Interviewer: The target is the MPN domain of UPF0758 protein CBUD_1789 from Coxiella burnetii. The site spans helix, strand and loop residues, and the binder is an antibody Fv.

The target sequence: QLGCTQDAQQLLYAQLRHHESEVFACLFLDNRHRIIQFEKLFYGSINQASVHPREIIKRALYHNSAALIVAHNHPSGVPDPSQADRAATTHLKEALALIDVRLLDHIIIGDRNSFSFAESGLL

The starting binder: VH: QITLKESGPTLVKPTQTLTLTCTFSGFSLAEKGILVSWIRQPPGKALEWLASIVSPKFILNNPSLKSRLTVTKDTSKNQVVLTMTNMDPVDTATYYCARDDGKTPESGDAYIWGQGTLVTVSS VL: DIQMTQSPSSLSTSVGDRVTITCRASQDIHGDLAWYQQKPGKAPKLLIYAASKLLSGVASRFSGSGSGTDFTFTISSLQPEDVATYFCQQDRTIPVTFGQGTKLEIK

This is the structural model for those sequences.
Amino acid sequence: QLGCTQDAQQLLYAQLRHHESEVFACLFLDNRHRIIQFEKLFYGSINQASVHPREIIKRALYHNSAALIVAHNHPSGVPDPSQADRAATTHLKEALALIDVRLLDHIIIGDRNSFSFAESGLL
Amino acid sequence: QITLKESGPTLVKPTQTLTLTCTFSGFSLAEKGILVSWIRQPPGKALEWLASIVSPKFILNNPSLKSRLTVTKDTSKNQVVLTMTNMDPVDTATYYCARDDGKTPESGDAYIWGQGTLVTVSS
Amino acid sequence: DIQMTQSPSSLSTSVGDRVTITCRASQDIHGDLAWYQQKPGKAPKLLIYAASKLLSGVASRFSGSGSGTDFTFTISSLQPEDVATYFCQQDRTIPVTFGQGTKLEIK
């Protein structure tokens, strides 16, 4: 995959852990899974209504992306996914598949730990 | 006490390759969530971010300079190395390394910069 | 790229005066803005992150406000040790970009 899921978690941890509200971000990747771009896209509670696949698709196509890793933080510090997180992830994966962009992972950042949808079999 | 020290040549001729090393003391680069950045400041001009690294696979590059930059992290030597090819007089600047330790900014050393090193590019 | 524009480029004022520096982003950056202080011959020092949050140990006379594209940095009562260049930084997207700086001097 990206060589090591820990590396993705470490990068995203550094970018997101300081936010006191939920922030949703994307790593845009090329065919070799090298990072093309990083953007923080949505601010505030993360759910299917606030994570906009149309906007993510627009950014993915703009960067000519082959794959994405997405992430958000939980200000509570507990990285376990909510039902809303799972629903938003499934919806996004299906939307990206229509344009041949792979969703490689969704990483949730807590205080000291991260959660990987891919490693947990939820992707 | 945590310190960062940039070292390398102070004079480079056009077309040569610049190699700068940032050496950390009082802190281990092997710790989780450590982001190290290179930033430069041409005399009298704004700071310009060059690259940030968490791990060999997870590097963010300034897109305008990506083809000229290589950044590596050697945790055994507690060093981060910047290599910049095809130097030009416009690349004359003070080069800084900086560390974000991934913790909440409750202490004054969460975001630490080195003292910088002036690199002059002239024929 | 998101361009950060500061105003004024330089400012000369008296001890005890209120200082205001502005920073404008070319695109919405929400609250992803930091303020740095750089004294002559020294490395930059982070003062404010997330537009308005002071780092521990930073004097309470420093403050930041704003969101979106327009941001303000304020020193409520200028002290002699505040002579420095101040600049903003956004980190919503890469490349991370900085304002050109405001050089603050005392008359």
């Amino acid at each position: 995959q990206l060589g090591c899921t820990q590396d993705a978690q470490q990068l995203l941890y550094a970018q997101l852990r300081h936010h006191e509200s939920e922030v949703f971000a994307c790593l845009f990747l090329d065919n070799r899974h090298r990072i093309i771009q990083f953007e923080k896209l949505f601010y505030g509670s993360i759910n299917q209504a606030s994570v906009h696949p149309r906007e993510i698709i627009k950014r993915a196509l703009y960067h000519n992306s082959a794959a994405l890793i997405v992430a958000h933080n939980h200000p509570s510090g507990v990285p376990d996914p909510s039902q809303a997180d799972r629903a938003a992830t499934t919806h996004l994966k299906e939307a990206l598949a229509l344009i041949d962009v792979r969703l490689l992972d969704h990483i949730i950042i807590g205080d000291r730990n991260s959660f990987s949808f891919a490693e947990s079999g939820l992707l | 006490q945590i310190t960062l020290k940039e070292s390398g040549p102070t004079l480079v001729k056009p077309t040569q390759t610049l190699t700068l090393t940032c050496t950390f003391s009082g802190f281990s680069l092997a710790e989780k969530g450590i982001l190290v950045s290179w930033i430069r400041q041409p005399p009298g001009k704004a700071l310009e971010w060059l690259a940030s690294i968490v791990s060999p696979k997870f590097i963010l590059n300034n897109p305008s300079l990506k083809s000229r930059l290589t950044v590596t992290k050697d945790t055994s030597k507690n060093q981060v190395v910047l290599t910049m090819t095809n130097m030009d007089p416009v690349d004359t600047a003070t080069y800084y390394c900086a560390r974000d330790d991934g913790k909440t900014p409750e202490s004054g050393d969460a975001y630490i910069w080195g003292q910088g090193t002036l690199v002059t590019v002239s024929s | 790229d998101i361009q950060m524009t500061q105003s004024p480029s330089s400012l000369s004022t008296s001890v005890g005066d209120r200082v205001t520096i502005t920073c404008r982003a070319s695109q919405d950056i929400h609250g992803d803005l930091a303020w740095y202080q750089q004294k002559p011959g020294k490395a930059p020092k982070l003062l404010i992150y997330a537009a308005s949050k002071l780092l521990s140990g930073v004097a309470s006379r420093f403050s930041g406000s704003g969101s979106g594209t327009d941001f303000t940095f304020t020193i409520s009562s200028l002290q002699p040790e505040d002579v420095a260049t101040y600049f903003c930084q956004q980190d919503r997207t890469i490349p991370v970009t900085f304002g050109q700086g405001t050089k603050l001097e005392i008359k």

Designer: Every structure and outcome here is a computational prediction, and none comes from an assay. Binder residues carry HC or LC for heavy or light chain, while unprefixed residues are the target's. Numbering runs sequentially along each chain, following no antibody scheme.

Interviewer: Each trial modifies the incumbent, the best design so far. What happens with HC G102D plus LC R92F?

Designer: The HC G102 backbone hydrogen-bonds to R17, while LC R92 rests against K40 and bonds to its backbone. The pair ranks far worse and is dropped. No reliable binding arrangement emerges, so contacts cannot explain the loss, and neither swap can be singled out.

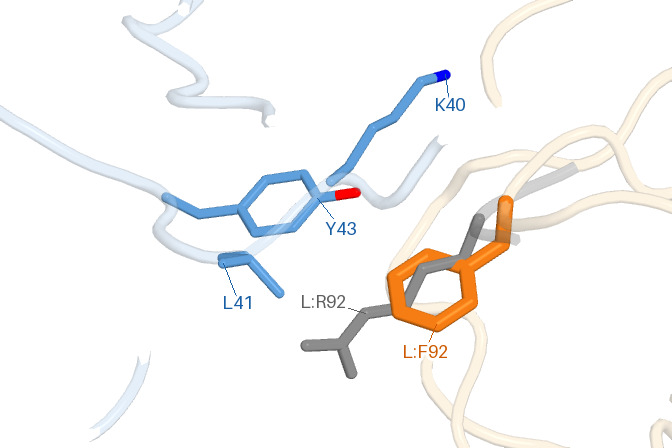
LC R92F is shown near K40, L41 and Y43, with the old side chain gray, the new one orange and target residues blue. Only one of the repeated predictions is pictured each time, with dashes for its possible hydrogen bonds; a bond that most other predictions lack is treated as absent in the text.

Interviewer: And HC F58M?

Designer: This CDR-H2 phenylalanine lies against D7, A8, L11 and I35. The modelled interaction gets stronger, making this the incumbent. Methionine touches the same residues, and the HC G33 backbone gains a hydrogen bond to Q10. A flexible side chain may fit this largely nonpolar patch better than a rigid ring.

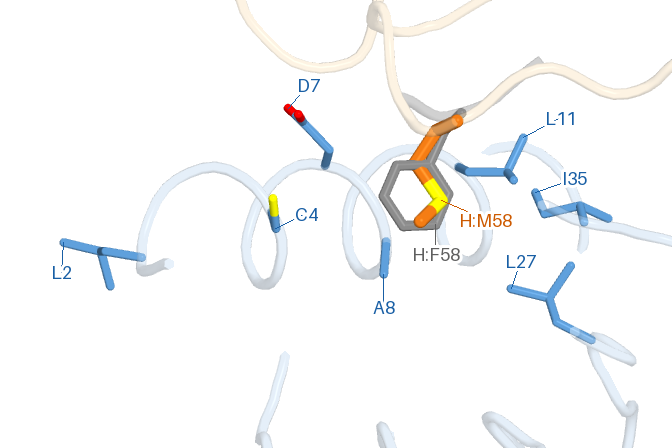
HC F58M is shown with D7, A8, L11 and I35.

Interviewer: What about LC R92K?

Designer: The CDR-L3 arginine bonds to the K40 backbone through both its backbone and its side chain. Lysine ranks slightly worse, so arginine stays. Those bonds persist and Y43 contact appears, but contacts elsewhere with Q10, H18 and H19 lapse, which may account for the dip.

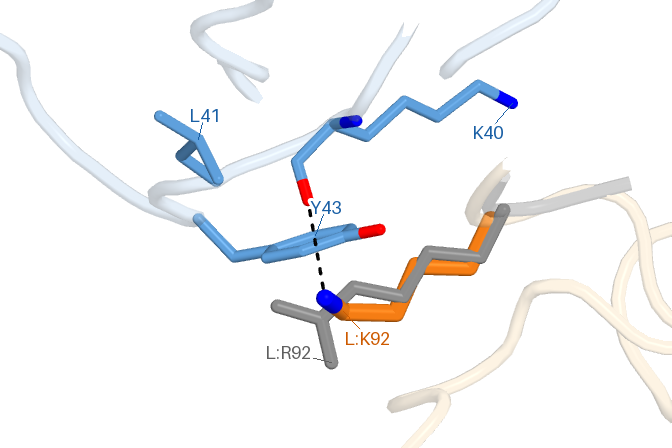
LC R92K is shown beside K40, L41 and Y43.

Interviewer: How does HC T104D fare?

Designer: The threonine, in CDR-H3, only grazes R17. The ranking is essentially unchanged, and the incumbent stands. Aspartate also just brushes R17, apparently too loosely to exploit its opposite charge.

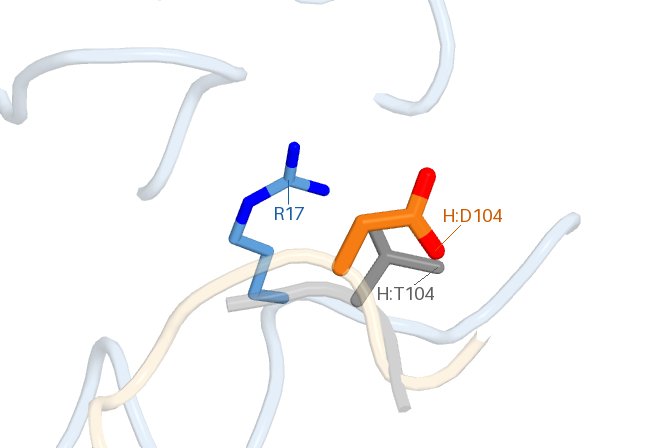
HC T104D is shown with R17.

Interviewer: And HC V36A together with HC S55T?

Designer: HC V36 in CDR-H1 has no lasting target contact, while HC S55 in CDR-H2 touches and hydrogen-bonds to D7. This trial ranks about level, and neither swap is kept. Alanine remains uninvolved. Threonine preserves the bond and reaches Q10, suggesting that either small hydroxyl side chain serves.

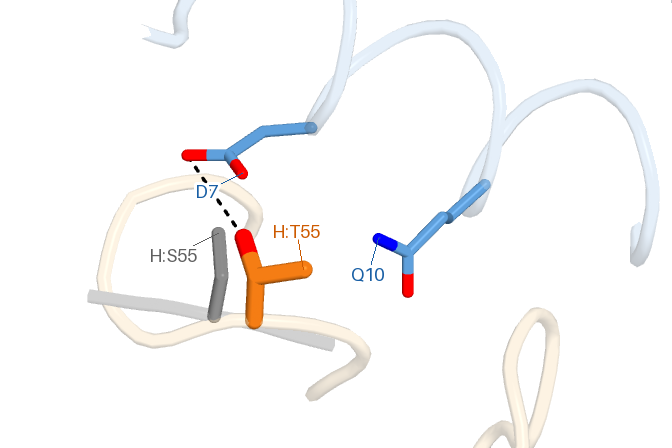
HC S55T is shown with D7 and Q10.

Interviewer: What does HC S55K do?

Designer: It replaces that same serine bonded to D7. The modelled interaction gets weaker, so serine remains. Lysine leans on D7 and Q10 without a hydrogen bond or salt bridge, and the missing bond may contribute.

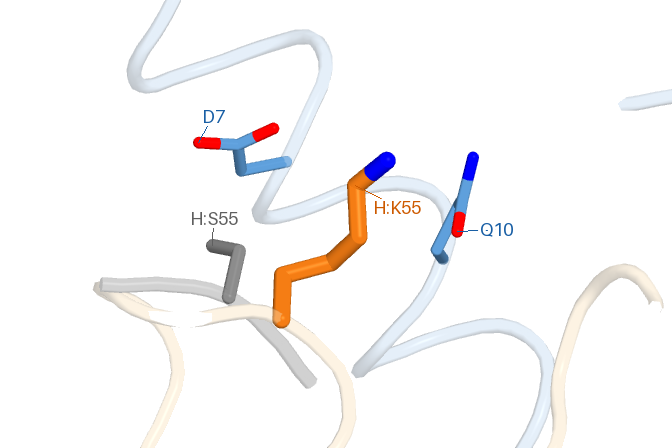
HC S55K is shown near D7 and Q10.

Interviewer: And HC S55R?

Designer: Again the hydroxyl facing D7 goes. The variant ranks worse and is set aside. Arginine touches D7 and Q10 and even forms a salt bridge with D7, but HC M58 loses L11, among other changes. Taken with lysine and threonine, this suggests small size matters more here than complementary charge.

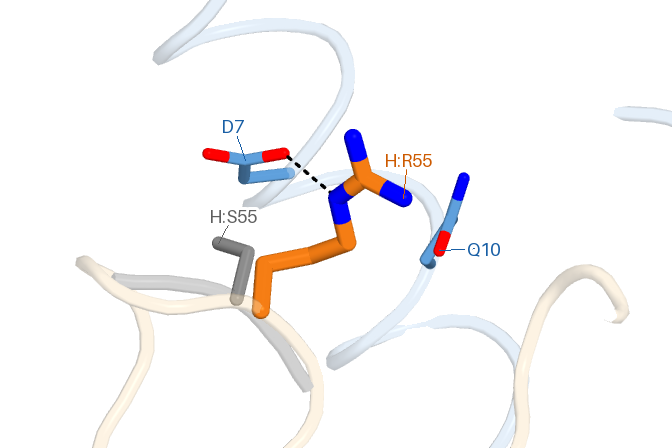
HC S55R is shown beside D7 and Q10.

Interviewer: What comes of HC P105H?

Designer: This CDR-H3 proline sits against H18. The ranking hardly moves, and proline stays. Histidine only skims H18, while LC Y49 picks up contact there, perhaps compensating.

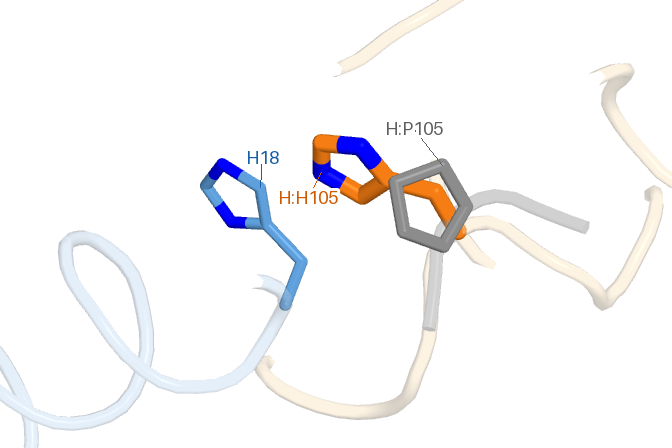
HC P105H is shown with H18.

Interviewer: How about LC I94T?

Designer: The CDR-L3 isoleucine lies along strand residues Q37 and F38, hydrogen-bonding to both through its backbone. Threonine ranks better and joins the incumbent. It keeps those bonds, and its hydroxyl adds others to Q37 and the F38 backbone. This strand seems to offer polar partners that a hydrocarbon side chain cannot use.

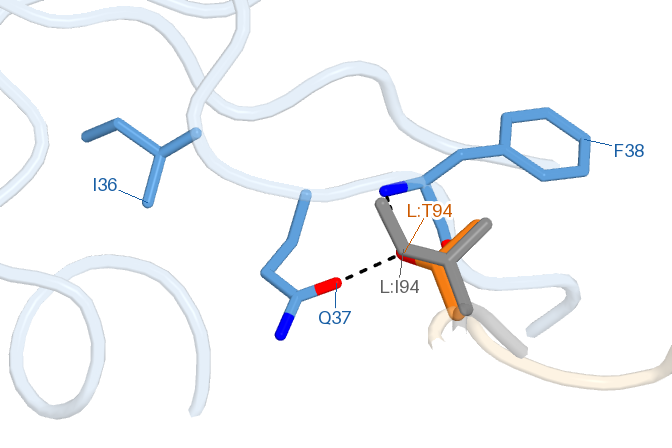
LC I94T is shown alongside I36, Q37 and F38.

Interviewer: What about HC K32P with LC D91H?

Designer: HC K32 in CDR-H1 touches Q10, and LC D91 in CDR-L3 forms a salt bridge with K40. Together the swaps weaken the modelled interaction, so both are discarded. Proline scarcely reaches Q10, histidine just brushes H18 and K40, and HC E106 sits near the similarly charged E20. The lost bridge is a plausible cause, though the trial does not isolate it.

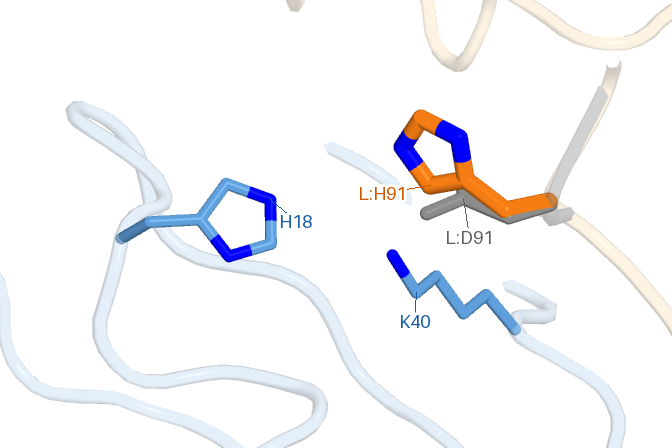
LC D91H is shown with H18 and K40.

Interviewer: And HC T104K?

Designer: In the current incumbent, this threonine has no consistent target contact. The design ranks much the same and is not adopted. Lysine meets H18 as HC P105 loses it, possibly an even trade.

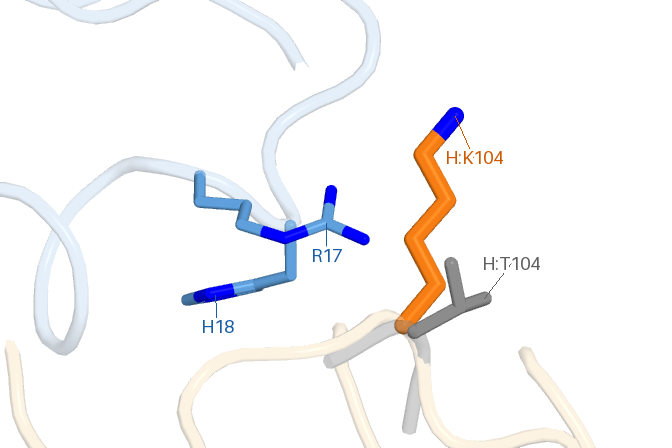
HC T104K is shown near R17 and H18.

Interviewer: What happens with HC V54L plus LC R92M?

Designer: HC V54 in CDR-H2 contacts Q10 and L11, and LC R92 now bonds to the backbones of K40 and L41. The modelled interaction gets slightly stronger, and both swaps carry forward. Leucine extends its contacts to D7. Methionine gives up the side-chain bonds but keeps the backbone pairing with K40 and settles against Y43. Elsewhere, HC Y111 gains a hydrogen bond to R17. Broader packing may help, but neither swap earns the credit alone.

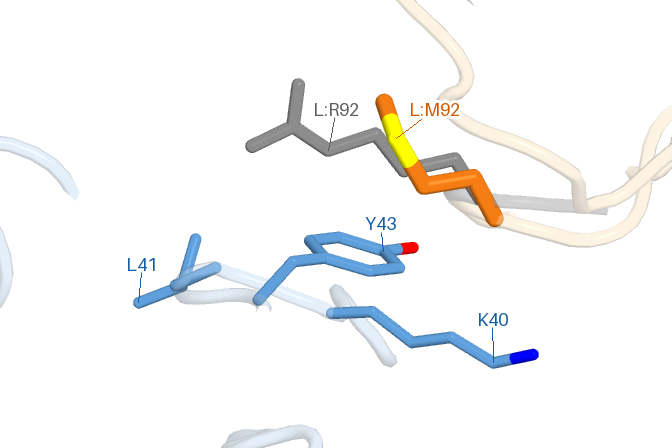
LC R92M is shown with K40, L41 and Y43.

Interviewer: How does HC D100S do?

Designer: The CDR-H3 aspartate forms a salt bridge with R17. Serine ranks worse, leaving the incumbent in place. It makes no stable target contact, probably being too short and lacking the charge to hold R17, and some packing on R17 and L11 also disappears.

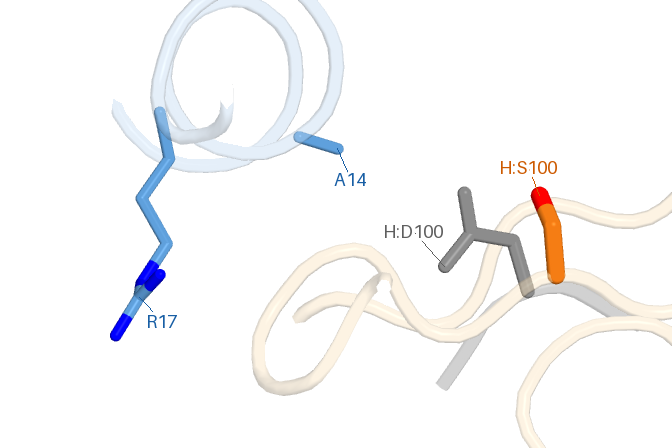
HC D100S is shown near A14 and R17.

Interviewer: And LC D32L?

Designer: This CDR-L1 aspartate nestles against K40 and Y43, with a salt bridge to K40 and hydrogen bonds to H19 and Y43. The swap ranks far worse and is rejected. The prediction gives no dependable complex to inspect, but leucine can supply none of those polar bonds, which is the likely reason.

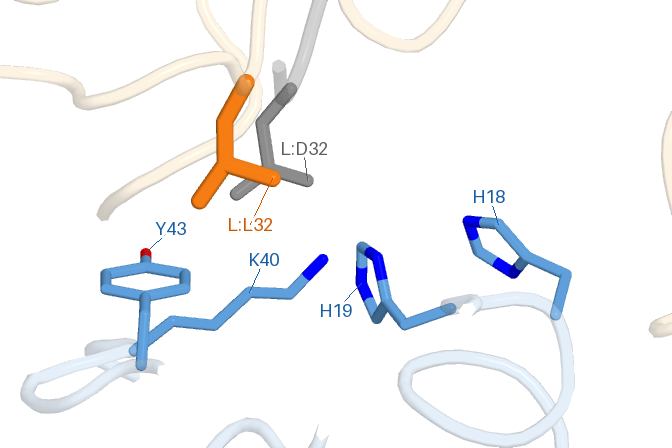
LC D32L is shown among H18, H19, K40 and Y43.

Interviewer: Which design is best overall?

Designer: The one carrying HC V54L, HC F58M, LC R92M and LC I94T. It ranks far better than the start, and its interface is predicted with confidence.

Its sequence: VH: QITLKESGPTLVKPTQTLTLTCTFSGFSLAEKGILVSWIRQPPGKALEWLASILSPKMILNNPSLKSRLTVTKDTSKNQVVLTMTNMDPVDTATYYCARDDGKTPESGDAYIWGQGTLVTVSS VL: DIQMTQSPSSLSTSVGDRVTITCRASQDIHGDLAWYQQKPGKAPKLLIYAASKLLSGVASRFSGSGSGTDFTFTISSLQPEDVATYFCQQDMTTPVTFGQGTKLEIK

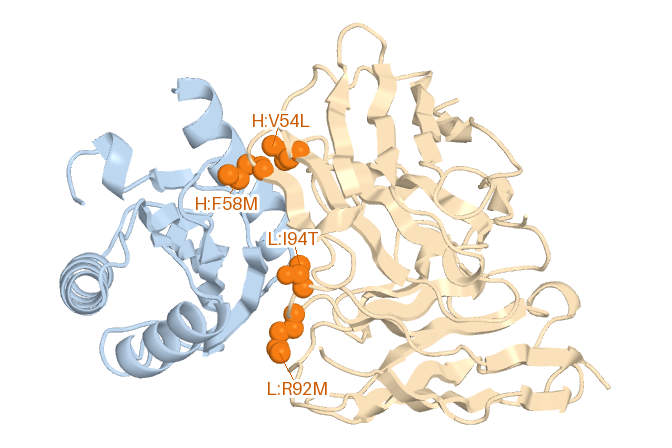
The whole complex is shown with the target pale blue, the binder pale orange and side chains that differ from the start as orange spheres.

Interviewer: So what does this target want from a binder?

Designer: The predictions favor acidic side chains facing its basic ones: HC D100 at R17, and LC D32 and probably LC D91 at K40. Around L11 and I35 they favor nonpolar packing, notably methionine at HC 58, beside a small hydroxyl at HC 55 for D7. Along the strand they favor backbone pairing from LC 92 and LC 94, with threonine at LC 94 adding side-chain bonds. Leucine at HC 54 and methionine at LC 92 have modest support, and only as a pair.

The swaps at HC 104 and HC 105 make little difference. The predictions argue against long basic side chains at HC 55, against combining HC G102D with LC R92F, and against removing the aspartates that meet R17 and K40.